# Side-chain swaps in a nanobody designed against UPF0102 protein H7X92_10455

The target was UPF0102 protein H7X92_10455 from Hyphomicrobiales.

Target sequence: MKAERRKNYKSGVDAEAHAAQTLACNGYTILNRRYKTPAGEIDLVVSRGDELGFVEVKKRRSLEEAAWSITERQQRRIIDAASYWMQNFPDQGAQSITFDAVFVCPGQPPEHVVDAFRLF

Starting nanobody, numbered sequentially along the chain: QVQLQESGGGLVQAGGSLRLSCAASGSTSSIFSMGWYRQAPGKEREFVATIIYGVLPQYADSVKGRFTISRDNAKNTVYLQMNSLKPEDTAVYYCAVTLRGLLPRISNIKYWGQGTQVTVSS

Folding the sequences together gives this model.
């Protein structure tokens, strides 16, 4: 019971931490974790050179479950949250801003999808 | 209720630069995004760049690194700085606006400008 409870607690935190670690290993700087805004929470804000990414971390049970699509309602919330972040950090101007996902699946390395959705 | 005035188009040699501007007037407090679409002869109108809430720029892949969009909120004016121009950038460029949180997809564009011609000669 103790080992399983600790595993379950760490598993939830570990998904976001694994995503952050994977991004850091790929040369990203983690600017924020769980950034709260009136429009909702951004899981990770990351940068690499002139790239700025707003990242959603998604936990999956298997690779076949990967058909996650972002509804227009979810896209609007993510955009609004990102816009609050941009207003608070105006000096973080970037030439490339993306809305990414990191999929975390047990037994698999995290998968970073750049431009998981486009605004246009 | 929103009127858009583009300017800054013209003829330029490949590798050159142009700066487009779009001034919005009328009921501008409801603007969610301002940006640019372009249409080359015989082609459909395509997305170029937009800026959301005046702070969140987005670019088509074909122009990333070459074009920069910015907004002067005091004047309700959006600028598109176009560098390293290629003949493939030749098109009529249209200023475009969405309102009240609509994503800047072409089907959501509420207001269009009259267009300004950009011609890039080789």

All structures and binding effects described here are model predictions, and experiments might show something different.

## Trial 1: R105V

Following R105V, the target was predicted to be bound far worse than by the starting design, which remained the baseline. The binder's Arg105, in CDR3, had hydrogen-bonded to target Gln75 and rested against Phe120. The variant could not be placed reliably on the target, so its contacts were unknown. Valine is short and has no polar group, and it probably could not replace either interaction.

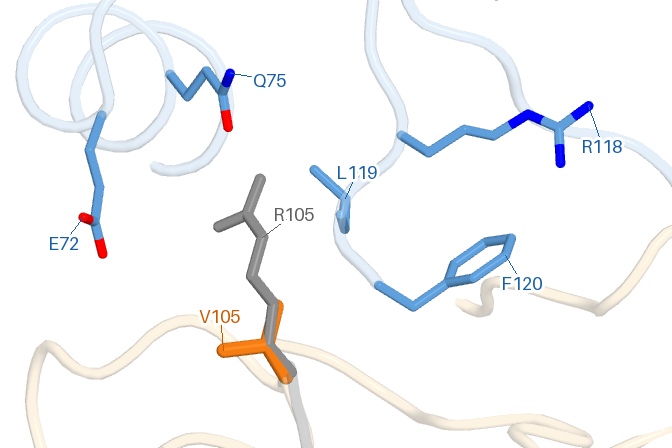
R105V superposed on the baseline near target Gln75 and Phe120, with the old side chain in gray, the new one in orange and target residues in blue. Only one of the repeated predictions is pictured each time, with dashes for its possible hydrogen bonds; the discussion ignores those that don't recur across predictions.

## Trial 2: L103R

L103R in the binder was expected to lower affinity for the target sharply, and it was discarded. Leu103, also in CDR3, had lain against Glu72 and Gln75 on a target helix, whereas the arginine variant found no convincing binding mode. A nearby glutamate might seem to invite a positive charge, but polar side chains also offer nonpolar carbon surface, which a compact leucine may have covered better.

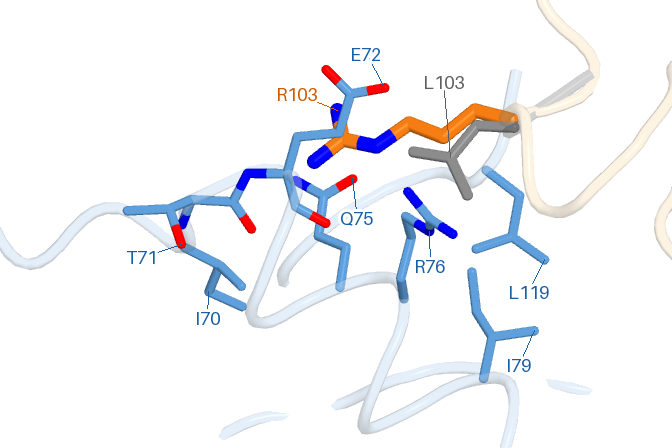
L103R superposed on the baseline beside target Glu72, Gln75 and Arg76.

## Trial 3: V55Q

Swapping in V55Q left the nanobody a weaker predicted binder, and valine was retained. From CDR2, Val55 had touched the target's helical residues Ser83 and Met86. With glutamine, the arrangement of the complex was uncertain. A small hydrophobic group plausibly suited the methionine better than a longer, flexible amide that needs hydrogen-bond partners.

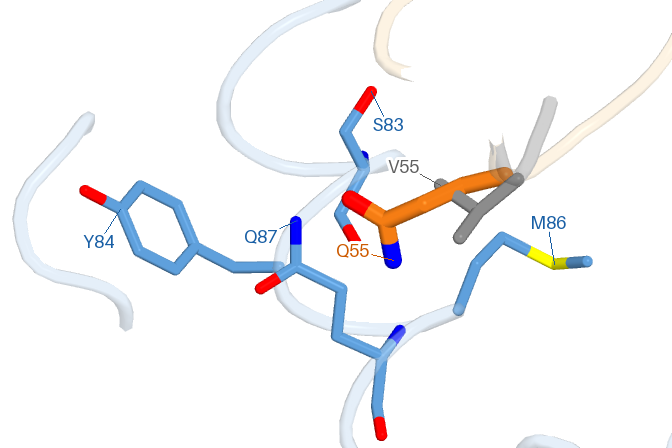
V55Q superposed on the baseline near target Ser83, Met86 and Gln87.

## Trial 4: R105T

Carrying R105T, the binder was predicted to attach less firmly, so the baseline stood. The variant had no dependable placement to compare with arginine's contacts to target Gln75 and Phe120. Threonine resembles valine in shape but bears a hydroxyl, and its penalty was milder. That both fell short suggested that this position needed reach as well as polarity.

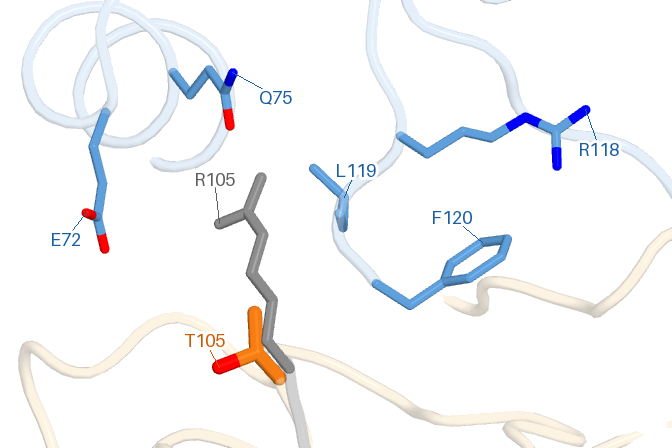
R105T superposed on the baseline near target Glu72, Gln75 and Phe120.

## Trial 5: F32Y and Q58M

The pairing of F32Y and Q58M was notable because it improved predicted binding, and it became the baseline. In CDR1, Phe32 had only grazed target Ile79. Tyr32 instead lay against Asp80 and hydrogen-bonded to it, as its added hydroxyl allowed.

In CDR2, Gln58 had hydrogen-bonded to the backbone of target Ile97 and touched Leu119. Met58 gave up that bond but contacted both Phe99 and Leu119, hydrophobic partners well matched to methionine. Elsewhere, the binder's Ile52 lost contact with Leu119. Either swap, or both, could have produced the gain.

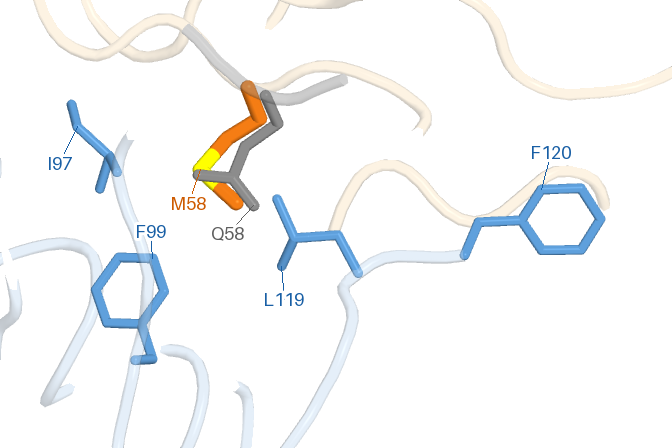
Q58M among target Ile97, Phe99, Leu119 and Phe120.

## Trial 6: Y53F, V55E and R105K

After Y53F, V55E and R105K together, the target was predicted to be bound much worse than by the baseline, and none was kept. In that baseline, Tyr53 in CDR2 had contacted target Asp80 and Ser83, and Val55 had touched Ser83 and Gln87. Arg105 had formed a salt bridge with Glu72 and a hydrogen bond with Gln75.

No trustworthy complex emerged for the variant. It had lost a hydroxyl, gained a charge at a packing position and traded arginine's broad guanidinium group for a single amine, but these effects could not be separated.

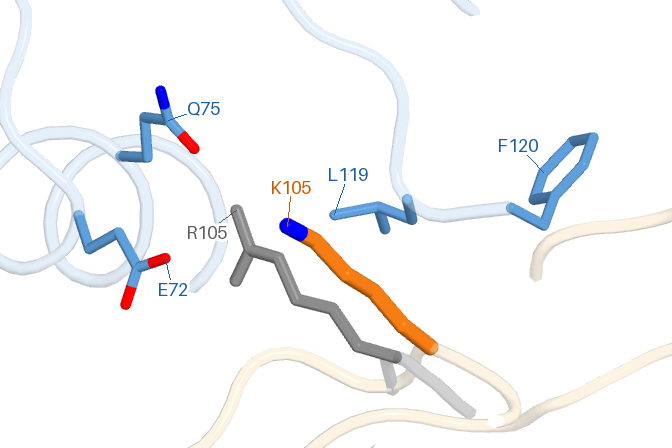
R105K near target Glu72, Gln75, Leu119 and Phe120.

## Trial 7: I106M

I106M in the binder was expected to leave affinity essentially intact, and it was not adopted. Neither isoleucine nor methionine at this CDR3 position made lasting contact with the target, consistent with a neutral exchange of hydrophobic side chains. The binder's Leu56 stopped touching target Ser83, without evident cost.

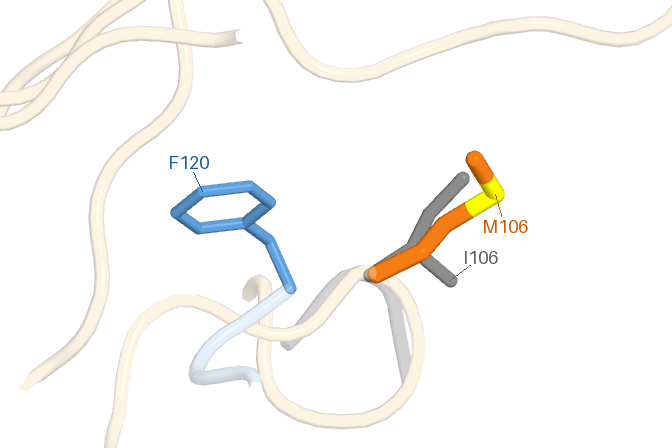
I106M with target Phe120.

## Trial 8: L103R

Swapping L103R into the current baseline left a much weaker predicted binder, and leucine stayed. Here Leu103 had contacted target Arg76 as well as Glu72 and Gln75, and the variant again lacked a credible placement. Repulsion from Arg76 may have added to the loss of packing. The same result in two backgrounds strengthened the case against arginine at this position.

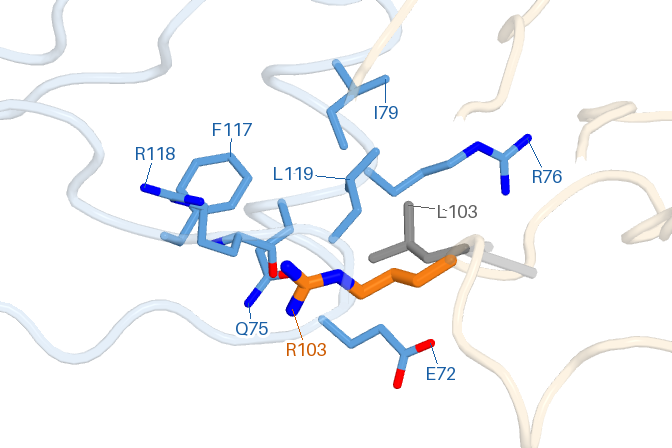
L103R superposed on the baseline beside target Glu72, Gln75, Arg76 and Ile79.

## Trial 9: Y32N, L103I and P104L

Carrying Y32N, L103I and P104L, the binder was predicted to attach far less firmly, and the set was dropped. Three contact points had changed at once: Tyr32 on target Asp80, Leu103 on Glu72, Gln75 and Arg76, and Pro104 on Leu119. Where the variant sat was unresolved. Asparagine shortens the first side chain, isoleucine moves the branch in the second, and losing proline loosens the CDR3 backbone, so any of them might have contributed.

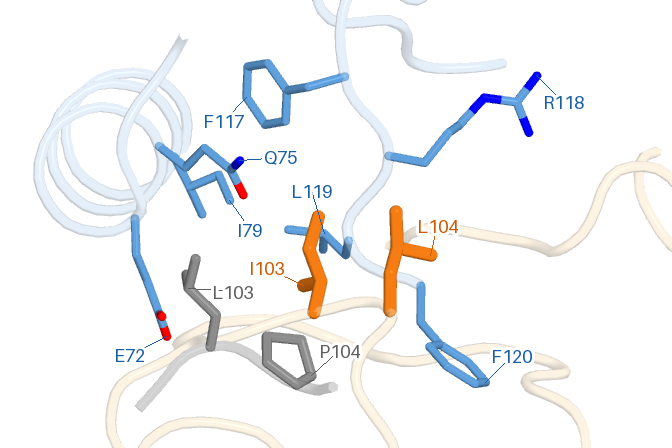
L103I and P104L superposed on the baseline near target Glu72, Gln75 and Leu119.

## Trial 10: Y32N

Y32N alone was informative because it severely impaired predicted binding, and Tyr32 was retained. The tyrosine had supplied both packing and a hydrogen bond to target Asp80, while the variant had no well-defined binding mode. Asparagine can donate hydrogen bonds but was probably too short to do so from here. This swap could have accounted for the previous result by itself, which left L103I and P104L unjudged.

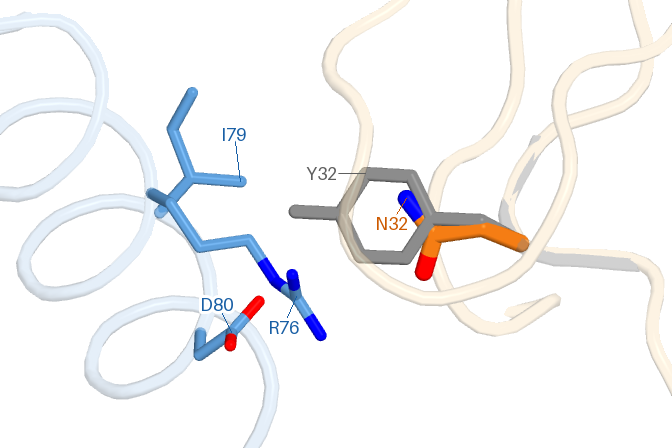
Y32N superposed on the baseline near target Arg76, Ile79 and Asp80.

## Trial 11: L102Y

Following L102Y, the target was predicted to be bound better than by the baseline, and the swap was carried forward. Leu102 in CDR3 had merely brushed target Arg76, and Tyr102 made no persistent target contact. Elsewhere, the binder's framework residue Lys64 came to rest against target Ser96, while Met58 lost contact with Leu119. These shifts did not clearly explain the gain, which may have arisen indirectly through loop conformation.

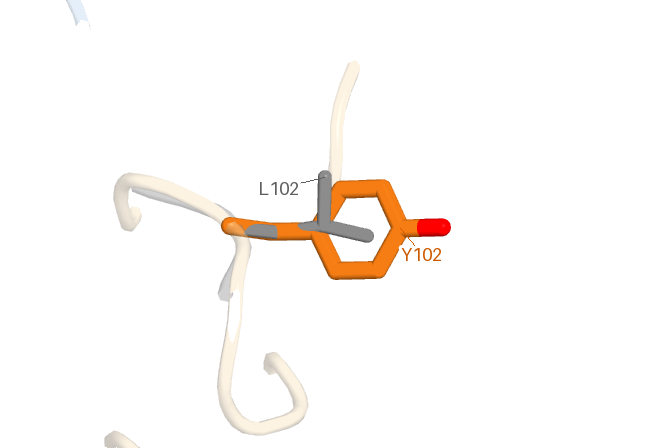
L102Y, with no target residue close enough to be drawn.

## Trial 12: I52G, L103H and R105W

I52G, L103H and R105W in the binder were together expected to lower affinity greatly, and all were discarded. Ile52 in CDR2 had packed against target Ile79, and Leu103 against Glu72, Gln75 and Arg76. Arg105 had touched Leu119 and hydrogen-bonded to Gln75 and the backbone of Arg118.

The variant could not be positioned with confidence. Glycine removed a hydrophobic side chain, and two rigid rings replaced more adaptable groups. Each was a plausible liability, although none was tested alone.

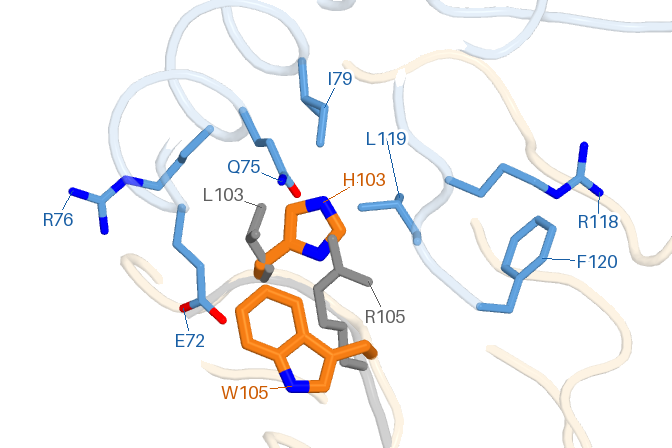
R105W and L103H superposed on the baseline near target Glu72, Gln75, Arg76 and Leu119.

## Trial 13: I106E

Swapping in I106E made the nanobody a stronger predicted binder, and this variant became the baseline. Like the isoleucine before it, Glu106 had no stable contact with the target, so direct interactions offered no explanation. Since methionine had been neutral here, the charge may have mattered, perhaps by favoring solvent exposure or a suitable CDR3 shape.

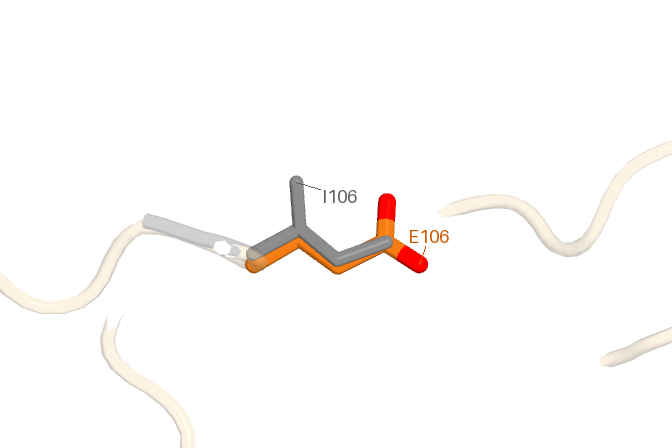
I106E, with no target residue near enough to be shown.

## Trial 14: Y32F, P57I and R105Y

With Y32F, P57I and R105Y, the binder was predicted to attach much less firmly, and the baseline was unchanged. Y32F removed the hydroxyl that had bonded to target Asp80. P57I replaced a rigid CDR2 residue that had lain against Ile97, and R105Y removed the arginine that had engaged Gln75, Leu119 and the Arg118 backbone. No reliable structure of the complex was obtained. Lost hydrogen bonds and altered loop geometry were both possible causes.

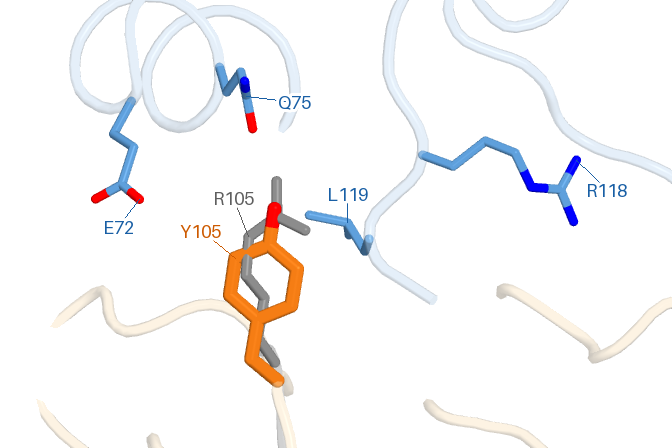
R105Y superposed on the baseline near target Gln75, Arg118 and Leu119.

## Trial 15: Y53F

Y53F on its own was instructive because it impaired predicted binding, and it was not kept. Phe53 lay against target Asp80 and Ser83 just as Tyr53 had, so the contacts did not account for the decline. Tyr53 had hydrogen-bonded to Asp80 in the starting design, though not steadily in this baseline. A wholly nonpolar ring may have been a poorer neighbor for these two polar residues.

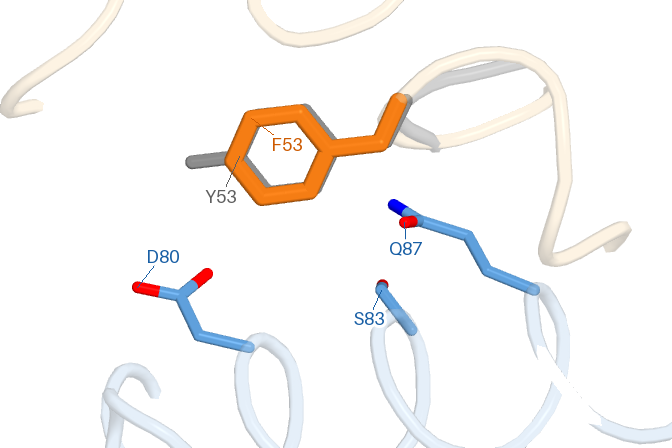
Y53F beside target Asp80, Ser83 and Gln87.

## Trial 16: L56P and Y59I

Following the CDR2 swaps L56P and Y59I, the target was predicted to be bound far worse than by the baseline, and both were dropped. Leu56 had spanned Met86 on a target helix and Ile97 on a strand, whereas Tyr59 had only skimmed Gln95. The variant's position on the target remained uncertain. Proline could have both reduced hydrophobic contact and distorted the backbone, but a contribution from Y59I could not be excluded.

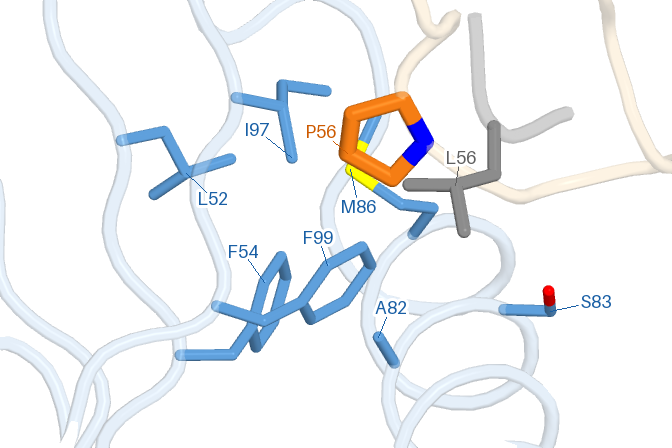
L56P superposed on the baseline near target Met86, Ile97 and Phe99.

## Trial 17: Y53N, R100K and S107A

Y53N, R100K and S107A in the binder were together expected to raise affinity, and all three were retained. Where Tyr53 had simply rested against target Asp80 and Ser83, Asn53 hydrogen-bonded to both and still packed against Ser83. Its amide can donate and accept hydrogen bonds, which suits a carboxylate and a hydroxyl and was consistent with the poorer result for phenylalanine. The CDR3 positions 100 and 107 had no sustained target contact before or after. Asn53 thus offered the most visible explanation, although its effect was not isolated.

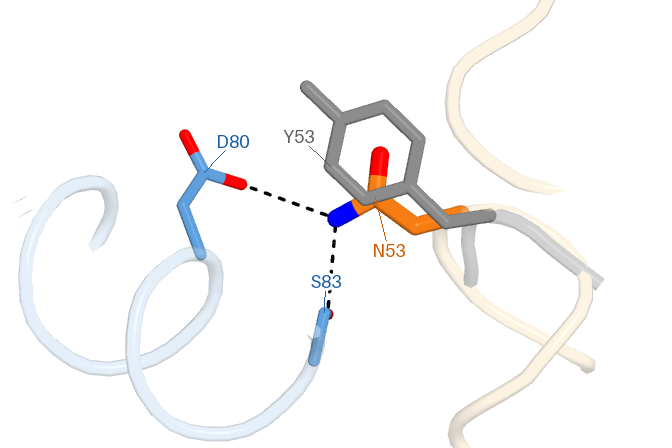
Y53N beside target Asp80 and Ser83.

## The resulting design

The best design carried F32Y, Y53N, Q58M, R100K, L102Y, I106E and S107A. It was predicted to bind far better than the starting nanobody, and its interface was modelled with confidence.

Final sequence: QVQLQESGGGLVQAGGSLRLSCAASGSTSSIYSMGWYRQAPGKEREFVATIINGVLPMYADSVKGRFTISRDNAKNTVYLQMNSLKPEDTAVYYCAVTLKGYLPREANIKYWGQGTQVTVSS

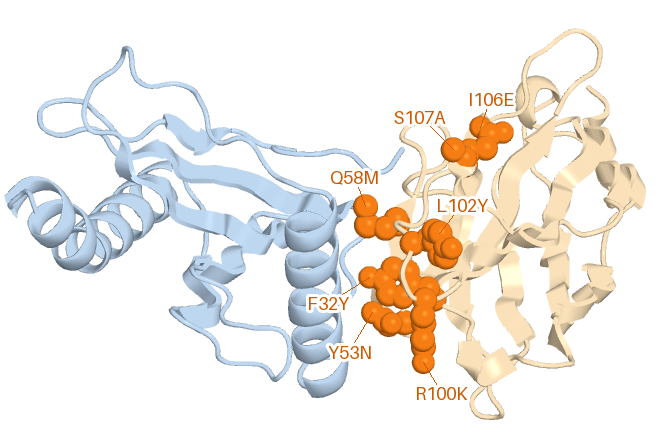
The whole final complex, with the target in pale blue, the binder in pale orange and side chains that differ from the start as orange spheres.

## What this target wants from a binder

At the target's Asp80 and Ser83, the predictions favored polar side chains of the right length. The binder's Tyr32 reached Asp80, and Asn53 bonded to both residues. Asparagine at position 32 and phenylalanine at position 53 were each disfavored.

The neighboring surface was covered largely by hydrophobic residues. In the final model, the binder's Ile52 met target Ile79, Val55 and Leu56 shared Met86, and Leu56 and Pro57 shared Ile97. Met58 touched Phe99 and joined Phe47 and Thr50 around Phe120. At the edge, the binder's Lys64 and the Gly65 backbone hydrogen-bonded to target Ser96 and Gln95, respectively.

In CDR3, the predictions favored keeping Leu103 against target Glu72, Gln75 and Arg76, with Pro104 on Leu119 and the long, polar Arg105 reaching Gln75 and the Arg118 backbone. They argued against short side chains at binder position 105, arginine at 103 and glutamine at 55. Tyr102 and Glu106 each improved predicted binding without steady target contact, so the loop residues flanking these anchors were also worth varying.